Engineer: This site on a glutathione transferase from leotiomyceta mixes aromatic rings with charged and polar groups, so a binder has to cover greasy surface without stranding groups that need water or a partner.

The target sequence: MQPITLYSHQYGPNPWKVALILEELNIPYETQFVDFSEVKKEPYVKLNPNGRLPAIDDPNTGLQIWESGAIVEYLVEVYDKDHSISSSASAEQWQLKQWLFFQVSGQAPYYGQASWFQKYHPVKIQSAIDRYRNESCRVNGVLESVLEKRDWLVGDKCTYADLSFVAWQRWAPTFAGDDLYKKFPAVGAWMERMQERPTVKKVYADQDRAMAEVEARNV

The starting minibinder, 88 residues long: SEDDEGLTGPEYVQRLYDRFEELARRYLDGDYSVYDEAMEVWVELAEIASSAGINLDLFFKPLPKARKAFKLFQKVMEKYEEREREKQ

Backbone model:
Amino acid sequence: MQPITLYSHQYGPNPWKVALILEELNIPYETQFVDFSEVKKEPYVKLNPNGRLPAIDDPNTGLQIWESGAIVEYLVEVYDKDHSISSSASAEQWQLKQWLFFQVSGQAPYYGQASWFQKYHPVKIQSAIDRYRNESCRVNGVLESVLEKRDWLVGDKCTYADLSFVAWQRWAPTFAGDDLYKKFPAVGAWMERMQERPTVKKVYADQDRAMAEVEARNV
Amino acid sequence: SEDDEGLTGPEYVQRLYDRFEELARRYLDGDYSVYDEAMEVWVELAEIASSAGINLDLFFKPLPKARKAFKLFQKVMEKYEEREREKQ
């Protein structure tokens, strides 16, 4: 099996979300970092017209795919034949999709907007700050309401539904508040369960090393 | 702008860092006329990183140039808000 190319960035949560799925499925891959100033330009924009990371190139199927959620679905469909992080049951397959779409549309973009308006936007718009921070908290509340009754989002095991949240949830207090896991202890416990997985530990270490290498080159 | 034609992505971003630092220091030294231009440069820099899907909280802390720019941005915003309160 030829390695998949993962187009990534050291500081982008969505590429590391895909790296986690590659690790969980034991898929060989090589990471190619693309500088943020180059993602809207050729050659990368020919691969991904939205000019964001990640994208993959799978030489085994001849496909290039962008959108991290689509990449996750693709990897699971093609490579998770044993359903190690998915399900063969039709109802559960749809539950997995609904949680993935919730992560893609509700967690990631709203955490990003909360950070922008709170810290980086040069015009203080308190109603926008409140709106996006409150939505970030509401997303954790949705997760909490399910996780206080069960260990995993779908079925009785960790799946790509749970794992898809890890990359952004790693930094959740910076988006939703430092007291996040006091307010949402089942979400906190769920994250601890996932962080004990060898794959999550490896992805965290790989990202930390990649970020440290960037910092060292720019001293 | 046409002055940036032909610059690579990294070279353009470096120019934005340098220009923002220049404008921010002028503002903090009392040239308040540069505020709008300084903020336009800041927004362009931060939006390039944000639109690429980068976590800005991680980006602006460890990198020396990014950290410097963010500290200057914070100082300019603090000074701007102070001056606006003094007008009341």

Analyst: All structures and binding effects here are computed, and would need experiments to confirm them.

Engineer: Each trial mutates the binder and is compared with the baseline, the best design so far. Leu58, in helix 3, rests against target Tyr11 and Trp171. What does Leu58→Phe do?

Analyst: Predicted binding is weaker. The ring keeps both partners and reaches target Met211, but binder Asp57 and Phe59 each lose a contact, suggesting that the bulk displaces its neighbours.

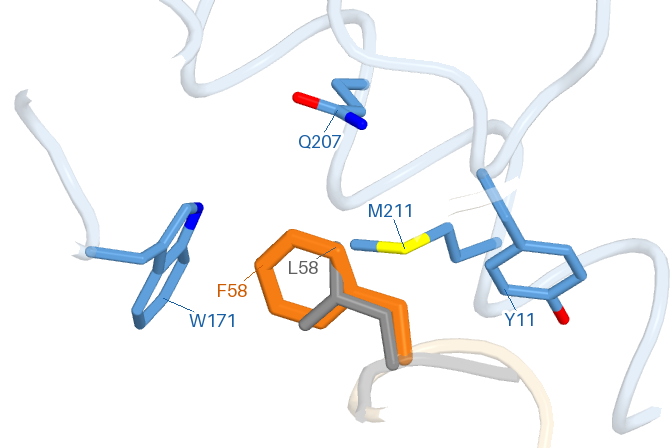
Leu58→Phe near Tyr11, Trp171 and Met211, with the old side chain gray, the new one orange and target residues blue. Only one of the repeated predictions is pictured each time, with dashes for its possible hydrogen bonds; the text counts only contacts that most of the models share.

Engineer: Phe59 lies against target Tyr11 and Phe36. What about Phe59→Asn?

Analyst: It is far less likely to bind, by the model, and no reliable pose emerges. A small amide probably cannot replace a ring between aromatic partners.

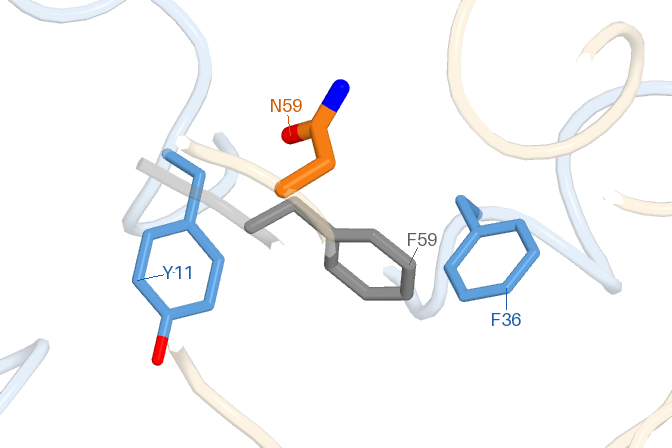
Phe59→Asn, overlaid on the baseline pose, with target Tyr11 and Phe36.

Engineer: Leu56 touches target Trp116 and Tyr120, and its backbone hydrogen-bonds to the latter. And Leu56→Ile?

Analyst: Predicted affinity is lower. The packing survives, but that bond goes. Branching next to the backbone may suit this helical position poorly.

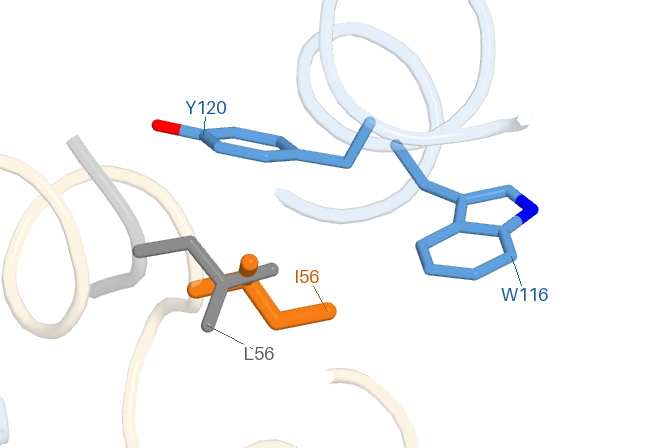
Leu56→Ile beside target Trp116 and Tyr120.

Engineer: Asp57 hydrogen-bonds to target Ser115, Tyr120 and Thr174 and forms a salt bridge with Lys119. How does Asp57→Val fare?

Analyst: It is predicted to destabilize the complex greatly, leaving the binder's placement uncertain. Valine's side chain can make none of those polar bonds, which likely contributes.

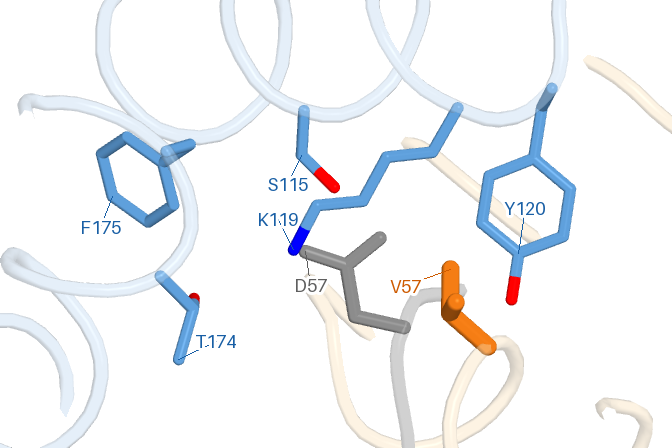
Asp57→Val among target Ser115, Lys119, Tyr120 and Thr174.

Engineer: Ala52, in helix 2, touches target Phe36. What happens with Ala52→Leu?

Analyst: Predicted binding is much weaker, with no dependable arrangement. There is probably room for little more than a methyl group.

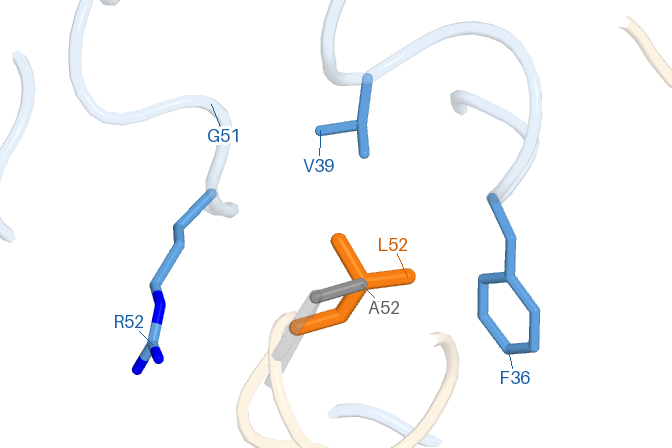
Ala52→Leu near target Phe36, Val39, Gly51 and Arg52.

Engineer: Back to Leu56, against target Trp116 and Tyr120. What about Leu56→Lys?

Analyst: The model makes binding far less likely and settles on no clear pose. Burying a charge in this hydrophobic contact is presumably costly.

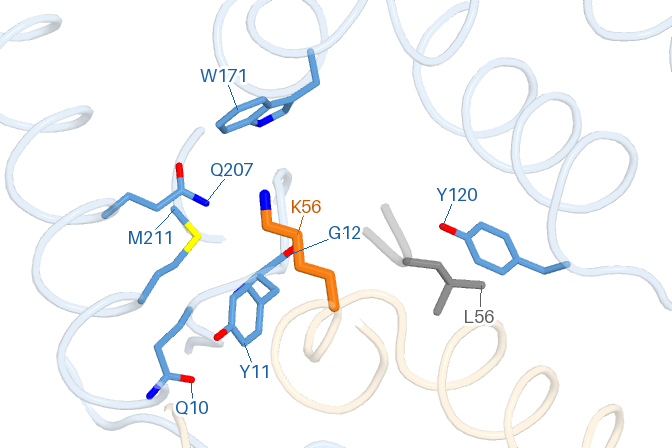
Leu56→Lys, overlaid on the baseline pose, with target Tyr11, Tyr120 and Trp171.

Engineer: Loop residue Asn55 pairs its backbone with that of target Tyr11 and touches Pro13. How does Asn55→Ser compare?

Analyst: It has lower predicted affinity. Serine keeps both interactions, yet binder Glu47, Asp57 and Pro62 lose contacts, perhaps because the loop sits differently.

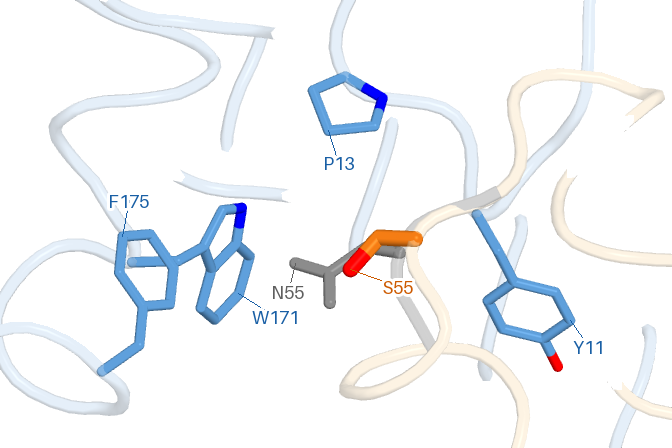
Asn55→Ser with target Tyr11 and Pro13.

Engineer: Phe70, in helix 4, leans on target Tyr120. And Phe70→Arg?

Analyst: That is predicted to destabilize the complex. Arginine still meets Tyr120 and adds a hydrogen bond, but repulsion from nearby target Lys119 may outweigh it.

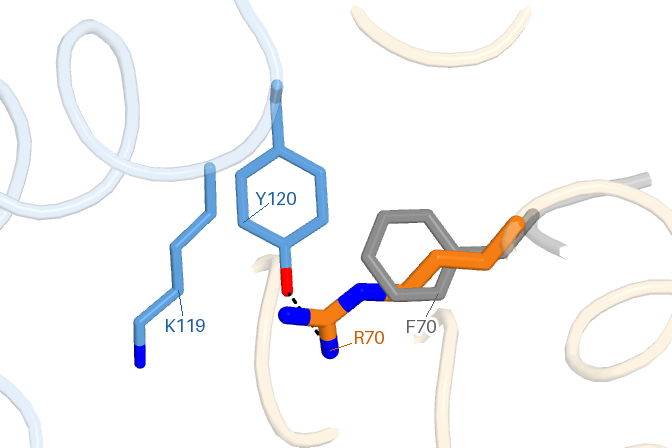
Phe70→Arg beside target Lys119 and Tyr120.

Engineer: What does Asp57→Met do at the polar cluster around target Lys119?

Analyst: Predicted binding weakens. Methionine lies against Lys119 and Tyr120 and keeps the backbone bond, but the salt bridge and side-chain hydrogen bonds vanish. Its flexibility may make it more tolerable than valine, though both results point to the carboxylate's value.

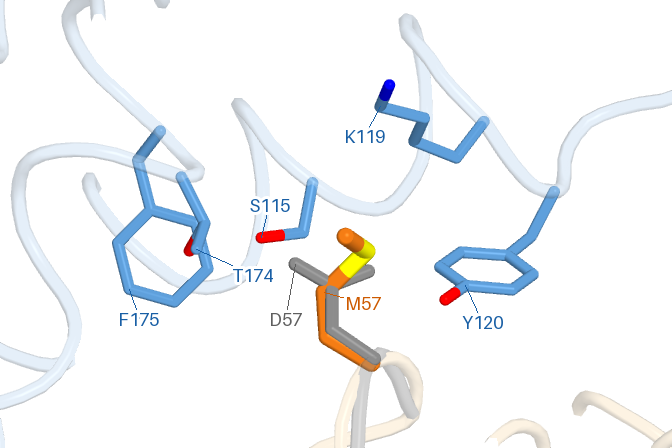
Asp57→Met among target Ser115, Lys119, Tyr120 and Thr174.

Engineer: Ser51, in helix 2, hydrogen-bonds through its backbone to target Arg52. What about Ser51→Thr?

Analyst: Predicted affinity is lower. The contacts are unchanged and do not explain why.

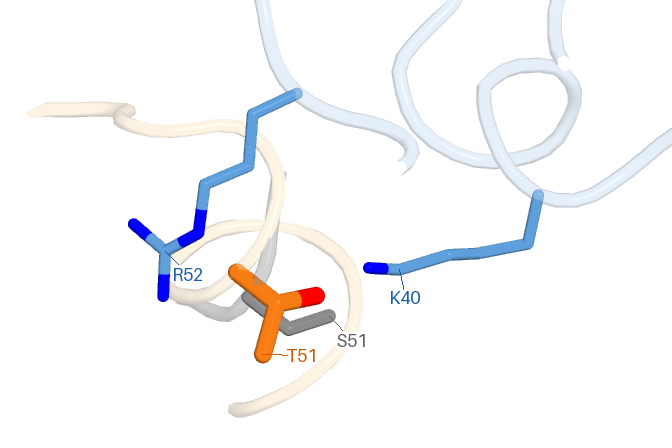
Ser51→Thr near target Lys40 and Arg52.

Engineer: Tyr35, in the same helix, only grazes target Pro122. How does Tyr35→Arg do?

Analyst: Predicted binding is about the same. Arginine hydrogen-bonds to the Pro122 backbone, perhaps gaining little over water at this edge. The starting design remains the baseline.

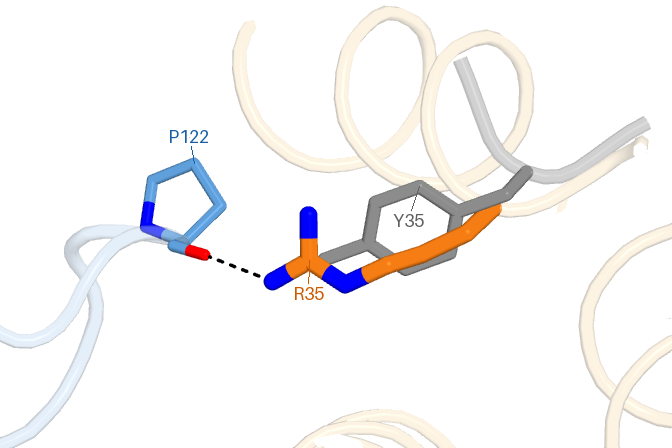
Tyr35→Arg beside target Pro122.

Engineer: Pro10, in helix 1, just brushes target Asp35, Ser37 and Glu38. What comes of Pro10→Lys?

Analyst: It is predicted to stabilize the complex and joins the baseline. Lysine rests against Asp35, and its backbone hydrogen-bonds to Ser37. Unlike proline, it has a backbone NH to donate, and its charge plausibly suits this acidic patch.

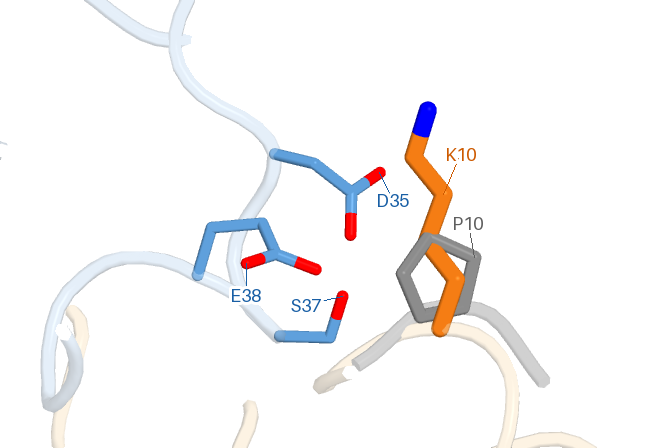
Pro10→Lys with target Asp35, Ser37 and Glu38.

Engineer: And Asn55→Phe, where asparagine meets target Tyr11 and Pro13?

Analyst: Predicted affinity is far lower, and no trustworthy pose results. The ring probably crowds the loop; given the serine result, asparagine seems a close fit.

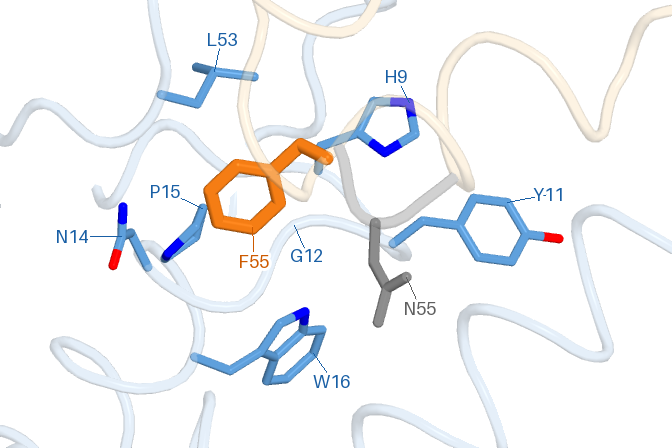
Asn55→Phe, overlaid on the baseline pose, near target His9, Tyr11 and Trp16.

Engineer: Ser51 has that backbone bond to target Arg52. What does Ser51→Asp give?

Analyst: Weaker predicted binding, although aspartate keeps the bond, touches target Lys40 and forms a salt bridge with Arg52. The contacts do not account for it. Since threonine also loses, small size may matter.

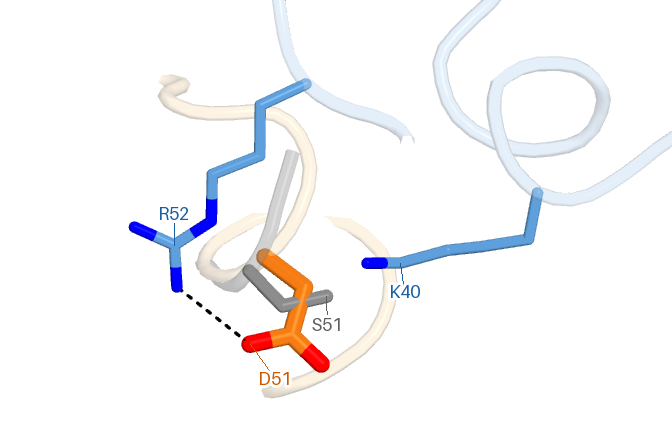
Ser51→Asp near target Lys40 and Arg52.

Engineer: Met39, in helix 2, covers target Pro122. What about Met39→Val?

Analyst: It is less likely to bind, by the model. Valine still reaches Pro122. Elsewhere, binder Ser51 gains a backbone bond to target Lys40, while binder Ala52 loses one to target Leu53. A short, branched residue may shift the helix.

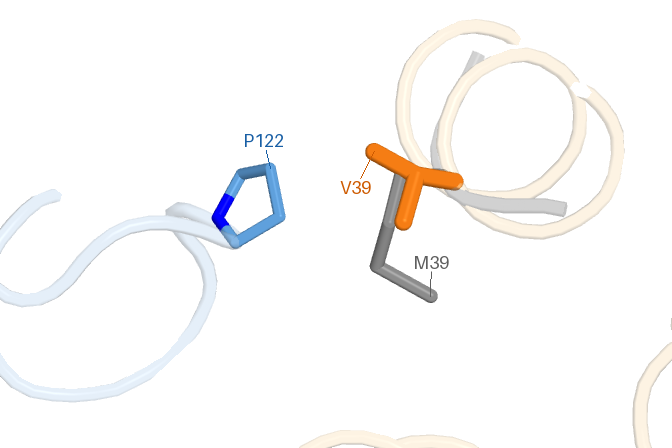
Met39→Val beside target Pro122.

Engineer: Pro62, in helix 3, touches target Glu215. How does Pro62→His fare?

Analyst: Predicted binding is much stronger, so the mutation is kept. Histidine lies against target Tyr11 instead. Binder Val43, Ser51 and Leu58 gain contacts with target Trp116, Lys40 and Met211 respectively, while binder Leu56 and Asp57 lose their backbone bonds to Tyr120. The gain may come from ring packing, from freeing the helix of proline, or both.

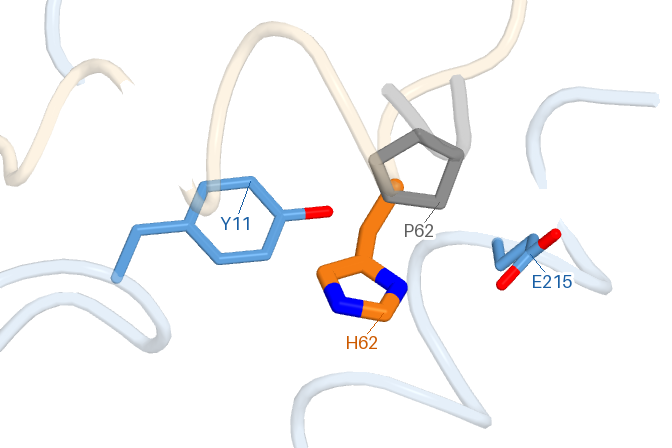
Pro62→His with target Tyr11 and Glu215.

Engineer: Which design comes out best overall?

Analyst: Pro10→Lys + Pro62→His, with a confidently modelled interface and far higher predicted affinity than the start.

Its sequence: SEDDEGLTGKEYVQRLYDRFEELARRYLDGDYSVYDEAMEVWVELAEIASSAGINLDLFFKHLPKARKAFKLFQKVMEKYEEREREKQ

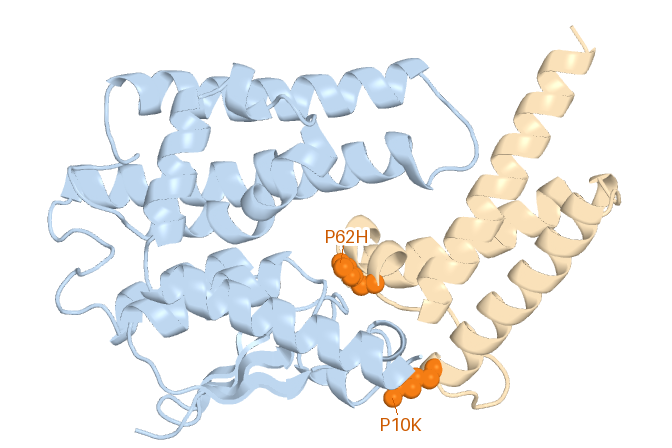
The final complex, with the target pale blue, the binder pale orange and the side chains of Pro10→Lys + Pro62→His as orange spheres.

Engineer: So what does this target want from a binder?

Analyst: The predictions favor a closely fitted hydrophobic core, with binder Leu56, Leu58, Phe59 and Phe70 against the target's aromatic rings and Met39 over its Pro122. On the binder they also favor a carboxylate at 57 for the polar cluster, asparagine at 55, small residues at 51 and 52, lysine at 10 by the acidic patch, and histidine at 62 against target Tyr11.

They disfavor extra bulk at binder positions 52, 55 and 58, positive charge at 56 and 70, a small polar residue at 59, and branching next to the backbone at 39, 51, 56 and 57. An added hydrogen bond or salt bridge does not by itself ensure stronger predicted binding.